User: The target is small ribosomal subunit protein bS6 from the Microgenomates group.

Target sequence: MIILQLQKMSYNLTLVLKSTLNTEDRKKISQKVKSNFDKAKITQSDWGQKALAYPIKREASGVFINMDIETEERLKSDFEKTLNSDSNILRHLLIRTN

Starting nanobody, numbered sequentially: QVQLQESGGGLVQAGGSLRLSCAASGRTASLFLMGWFRQAPGKEREFVATIILIGGKTYYTDSVKGRFTISRDNAKNTVYLQMNSLKPDDTAVYYCAAVDITKGNPYYGDGMDYWGQGTQVTVSS

Advisor: Every structure and outcome here is a computed prediction, not a measurement.

User: The first step changes the nanobody's alanine 29 to serine, lysine 103 to glycine and asparagine 105 to serine. Ala29 grazes target Ala53 and Tyr54, Lys103's backbone hydrogen-bonds to target Arg91, and Asn105 meets target Asn84 and His92. Is predicted binding lost?

Advisor: Yes, it declines. Ser29 and Gly103 keep the old contacts, but Ser105 only brushes target Arg91. Losing Asn105's packing and hydrogen bond to His92 may matter, though no mutation is isolated.

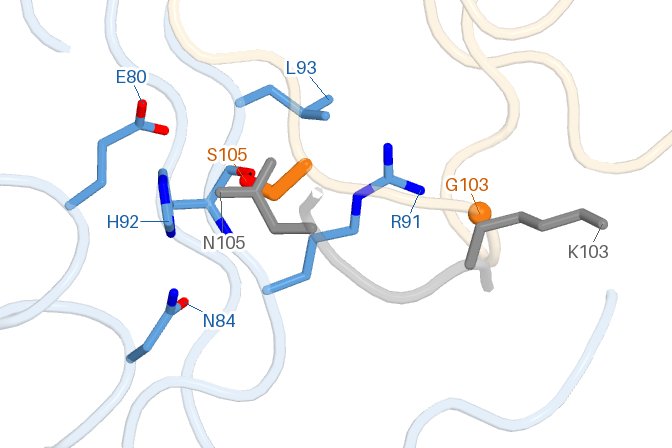
Asparagine 105 to serine and lysine 103 to glycine near target Asn84, Arg91 and His92, with old side chains gray, new ones orange and target residues blue. Each close-up shows one of several predicted models, with close polar atoms joined by dashes; some don't hold up in repeat predictions, and the text doesn't count them.

User: Take alanine 29 to tryptophan, aspartate 100 to asparagine and asparagine 105 to glycine. Asp100's backbone bonds to target Arg91. Is predicted binding better, worse or the same?

Advisor: Much worse. No reliable pose emerges, so contacts cannot explain why.

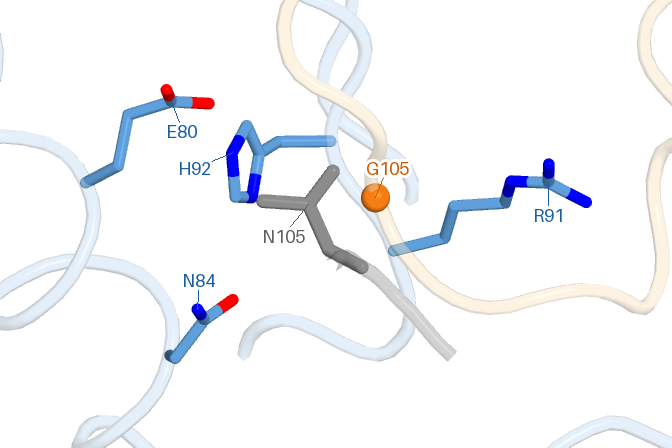
Asparagine 105 to glycine, with target Asn84, Arg91 and His92.

User: Next come phenylalanine 32 to isoleucine, tyrosine 59 to arginine and aspartate 100 to threonine. Phe32 lies against target Thr14, Trp47, Phe64 and Leu93; Tyr59 hydrogen-bonds to target Asn12 and Asp68. Which way does predicted binding move?

Advisor: Sharply downward, again without a trustworthy pose. Removing two well-connected aromatics is a plausible cause, but position 100 changes too.

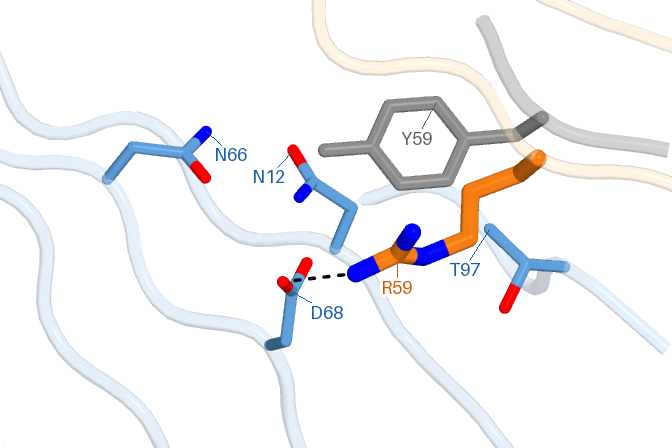
Tyrosine 59 to arginine, with target Asn12, Asp68 and Thr97.

User: Consider isoleucine 54 to leucine, tyrosine 107 to glutamate and aspartate 113 to tryptophan. On the target, Ile54 touches Lys50 and Phe64, Tyr107 touches Lys81 and Asn84, and Asp113 salt-bridges Arg91. My colleague expects poorer binding. Is that so?

Advisor: No, predicted binding is stronger, and this becomes the running best. Leu54 rests on target Trp47 and Lys50, Glu107 skims Asn84, and Trp113 covers Leu93. Added hydrophobic packing may outweigh losing the salt bridge and backbone bonds to Arg91, though the three mutations cannot be credited separately.

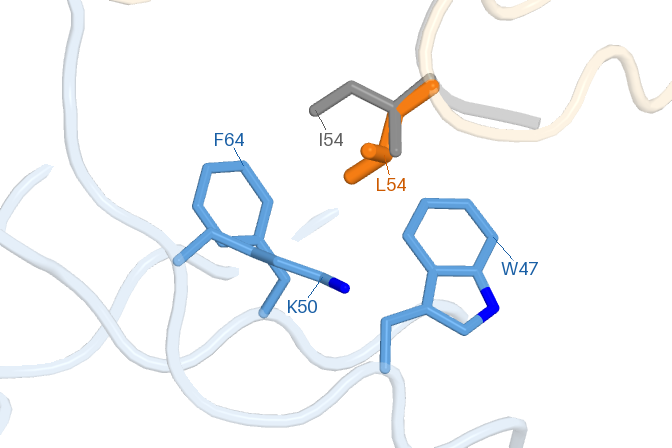
Isoleucine 54 to leucine, with target Trp47, Lys50 and Phe64.

User: Now take phenylalanine 32 to histidine, tyrosine 108 to glycine and glycine 109 to phenylalanine. Phe32 holds its earlier contacts, while the backbones of Tyr108 and Gly109 bond to target Asn84 and His92 respectively. Is predicted binding lost?

Advisor: No, it is roughly preserved; the running best stays. His32 packs against target Thr14 and Trp47, and its new hydrogen bond to Thr14 may offset lost hydrophobic contact. Positions 108 and 109 make no lasting contact.

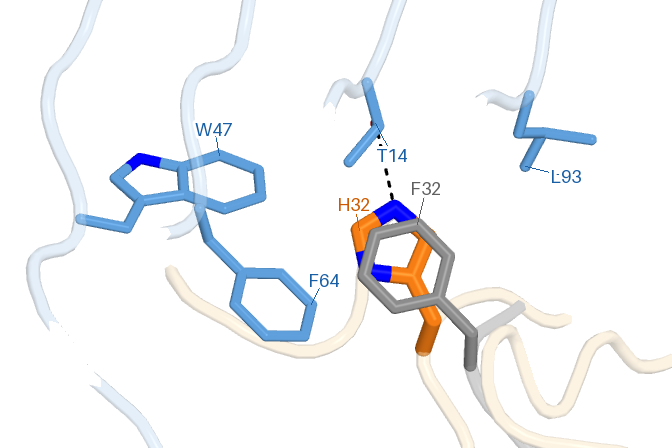
Phenylalanine 32 to histidine, with target Thr14, Trp47, Phe64 and Leu93.

User: Asp110 sits near the like-charged target Glu80. Is aspartate 110 to histidine predicted to be better, worse or the same?

Advisor: About the same, so it is not kept. His110 only grazes target Glu80, Arg91 and His92, suggesting the repulsion it removes matters little.

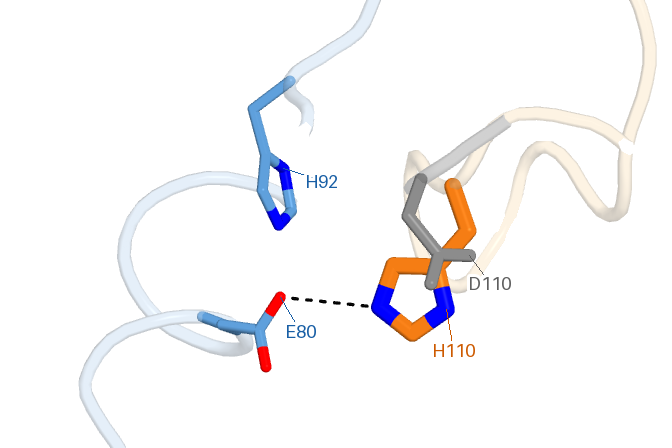
Aspartate 110 to histidine, with target Glu80 and His92.

User: What about alanine 29 to glutamate, serine 30 to alanine and lysine 103 to proline? Ala29 brushes target Tyr54, Ser30 leans on it, and Lys103 now just grazes target Arg91. Which direction does predicted binding take?

Advisor: Downward. Glu29 gains a hydrogen bond to target Tyr54, and Ala30 and Pro103 keep the old contacts, but nanobody Ile101 leaves target Val16. Proline may distort CDR3, although the other mutations could contribute.

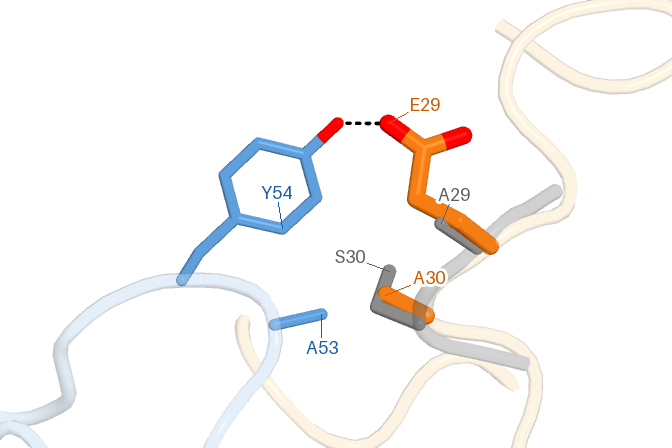
Serine 30 to alanine and alanine 29 to glutamate, with target Ala53 and Tyr54.

User: My colleague thinks serine 30 to isoleucine, at that same contact with target Tyr54, weakens binding. Is that true?

Advisor: Yes, the prediction agrees. Ile30 meets target Ala53 instead, and CDR3 gains contacts to no avail. A branched side chain may fit poorly beside Tyr54.

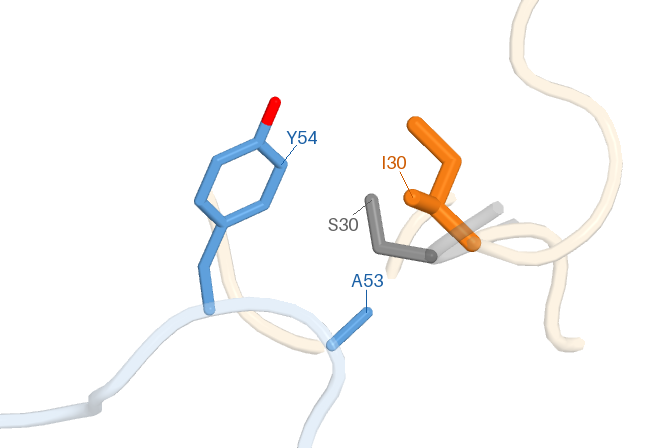
Serine 30 to isoleucine, with target Ala53 and Tyr54.

User: Tyr108's backbone bonds to target Asn84. Is predicted binding lost with tyrosine 108 to asparagine?

Advisor: No, it is gained, giving a new running best. Asn108 has no persistent target contact, but nanobody Gly104 regains its backbone bond to target Arg91, and Pro106 settles against that arginine. The benefit is probably indirect, through CDR3's shape.

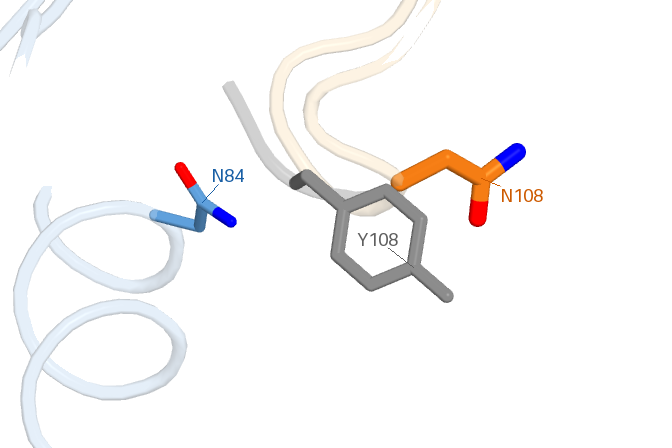
Tyrosine 108 to asparagine, with target Asn84.

User: Take phenylalanine 32 to methionine, threonine 102 to leucine and glycine 104 to alanine. Phe32 and Gly104 sit as described, and Thr102 touches target Tyr54 and Ile56. Is predicted binding better, worse or the same?

Advisor: Far worse. Leu102 reaches more of the target loop and bonds to Arg91, but Met32 loses target Thr14 and Trp47. Ala104 loses the backbone bond to Arg91, and Pro106 lifts off that residue. Any of these losses might outweigh the gains.

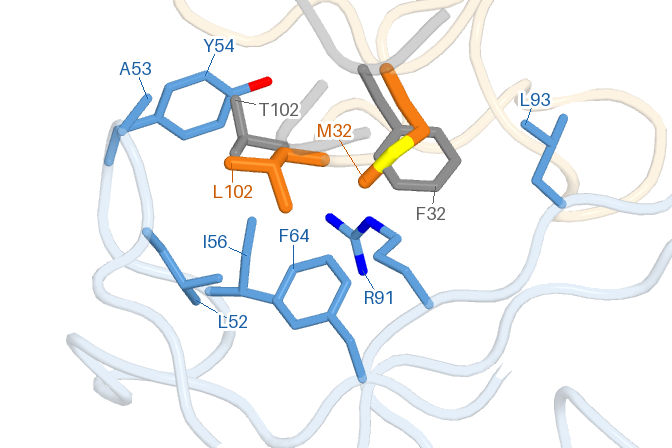
Threonine 102 to leucine and phenylalanine 32 to methionine, with target Tyr54, Ile56, Phe64 and Leu93.

User: This step combines leucine 33 to lysine, isoleucine 52 to leucine and threonine 102 to glutamate. On the target, Leu33 skims Leu93 and Ile95, Ile52 touches Trp47, and Thr102 touches Tyr54 and Ile56. Which way does predicted binding go?

Advisor: Steeply downward. Lys33 meets target Ile95 and Leu52 keeps Trp47. Glu102 bonds to target Tyr54 and Arg91 but leaves Ile56, while nanobody Ile101 and Gly104 lose their bonds to Arg91. Placing charges beside hydrophobic surface may be costly.

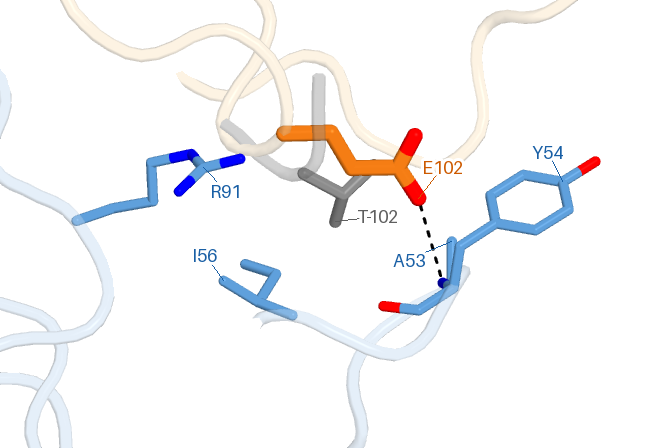
Threonine 102 to glutamate, with target Tyr54, Ile56 and Arg91.

User: Arg27 rests on target Tyr54. Does arginine 27 to lysine bind more poorly, as my colleague suspects?

Advisor: Yes, far more poorly in the prediction. Lys27 hardly reaches target Tyr54, and nanobody Ile101, Thr102 and Trp113 lose packing too. Charge alone seems insufficient; arginine's flat guanidinium group may suit the aromatic ring.

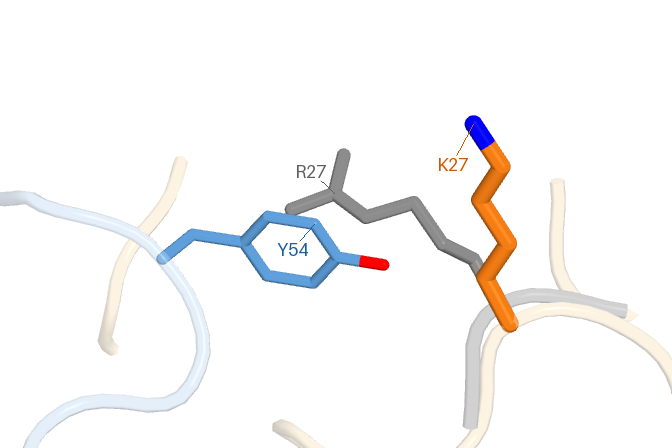
Arginine 27 to lysine, with target Tyr54.

User: Pro106 lies against target Arg91, and its backbone bonds to target Asn84. Is predicted binding lost with proline 106 to tyrosine?

Advisor: Yes, it declines. Tyr106 touches target Lys57 and Arg91, but the Asn84 bond disappears. Proline's rigidity may help position this backbone.

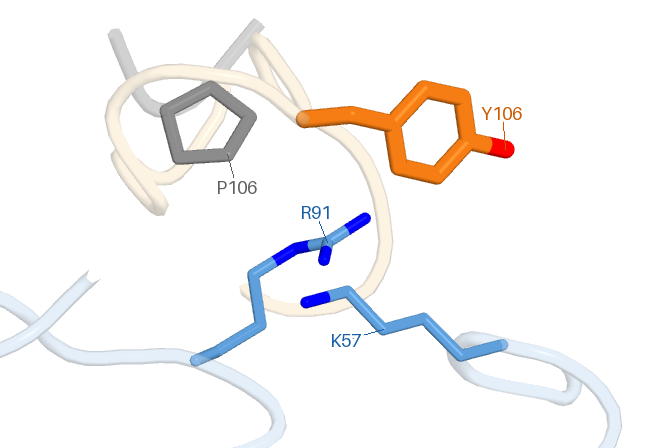
Proline 106 to tyrosine, with target Lys57 and Arg91 and the old binder overlaid on the new pose.

User: Back at the contact with target Tyr54, is arginine 27 to phenylalanine predicted to be better, worse or the same?

Advisor: Worse. Phe27 only brushes Tyr54, nanobody Ser30 loses it, and Gly104 and Pro106 release target Arg91. A flat ring apparently cannot replace arginine's reach and charge.

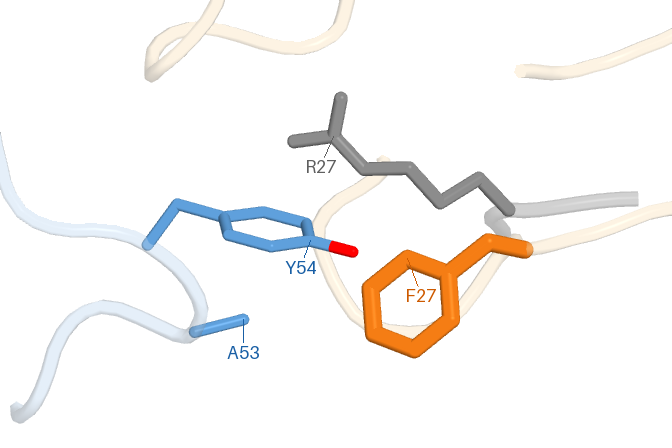
Arginine 27 to phenylalanine, with target Ala53 and Tyr54.

User: And which way does predicted binding move with arginine 27 to isoleucine, at that same contact?

Advisor: Downward. Ile27 does pack against target Tyr54, but nanobody Ser30 again loses it. Contact alone seems insufficient; arginine's combination of length, flatness and charge may matter.

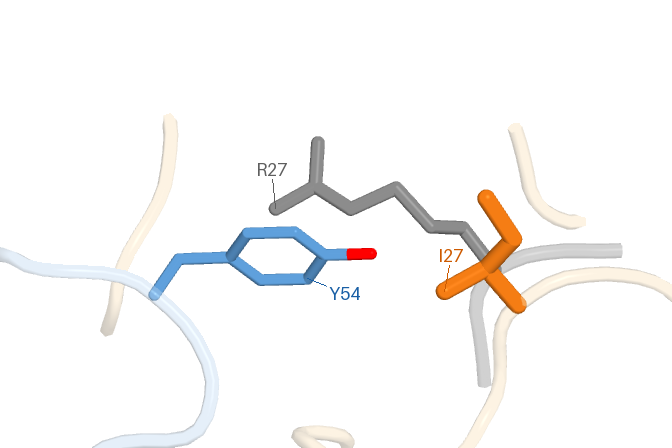
Arginine 27 to isoleucine, with target Tyr54.

User: Ser30 touches target Tyr54. My colleague expects serine 30 to asparagine to weaken binding. Does it?

Advisor: Yes, in the prediction. Asn30 touches target Ala53 and Tyr54, and CDR3 gains contacts, so the contacts do not explain the decline. As with isoleucine, extra size may be unwelcome.

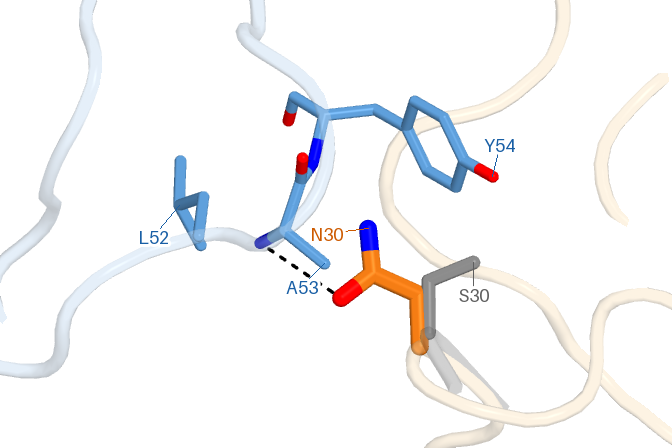
Serine 30 to asparagine, with target Ala53 and Tyr54.

User: Ile101 packs against target Val16, and its backbone bonds to target Arg91. Is predicted binding lost with isoleucine 101 to valine?

Advisor: Yes, it falls sharply. Val101 keeps the bond but meets target Phe64 instead of Val16. One carbon shorter, it probably fills this hydrophobic site less well.

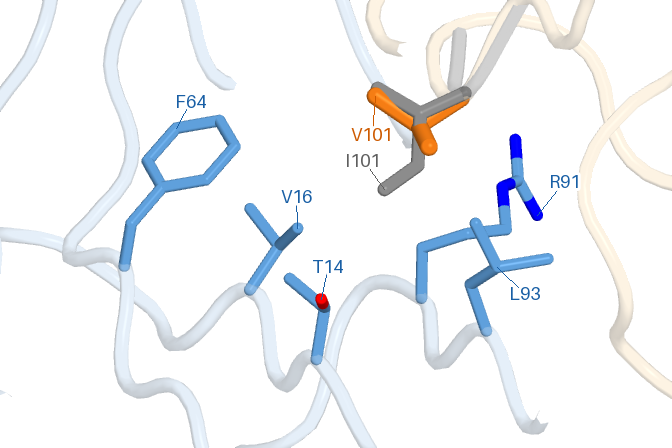
Isoleucine 101 to valine, with target Val16, Phe64 and Arg91.

User: Which design is best overall, and what does this target want?

Advisor: The design from step nine, predicted to bind far better than the start, carries Leu54, Glu107, Asn108 and Trp113.

Final sequence: QVQLQESGGGLVQAGGSLRLSCAASGRTASLFLMGWFRQAPGKEREFVATIILLGGKTYYTDSVKGRFTISRDNAKNTVYLQMNSLKPDDTAVYYCAAVDITKGNPENGDGMWYWGQGTQVTVSS

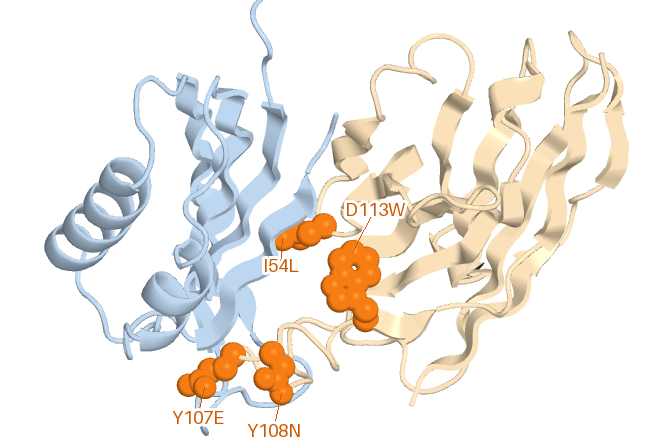
The final complex, target pale blue and nanobody pale orange, with side chains that differ from the start as orange spheres.

The predictions favor hydrophobic cover of the target's strands: nanobody Ile101 on Val16, Phe32 among Thr14, Trp47, Phe64 and Leu93, Ile52 and Leu54 on Trp47, and Trp113 on Leu93 and Ile95. Histidine at 32 is tolerated in one combination. Beside target Tyr54, they favor arginine at 27 and a small serine at 30, with Thr102 alongside.

The favored polar contacts run from the nanobody's backbone at Ile101 and Gly104 to target Arg91, and at Pro106 to target Asn84, apparently helped by asparagine at 108. Nanobody Lys57 and Tyr59 also engage target Asp68, though neither is tested alone.

The predictions argue against replacing Arg27, enlarging Ser30, shortening Ile101 or swapping Pro106 for tyrosine, even when the change adds contacts elsewhere.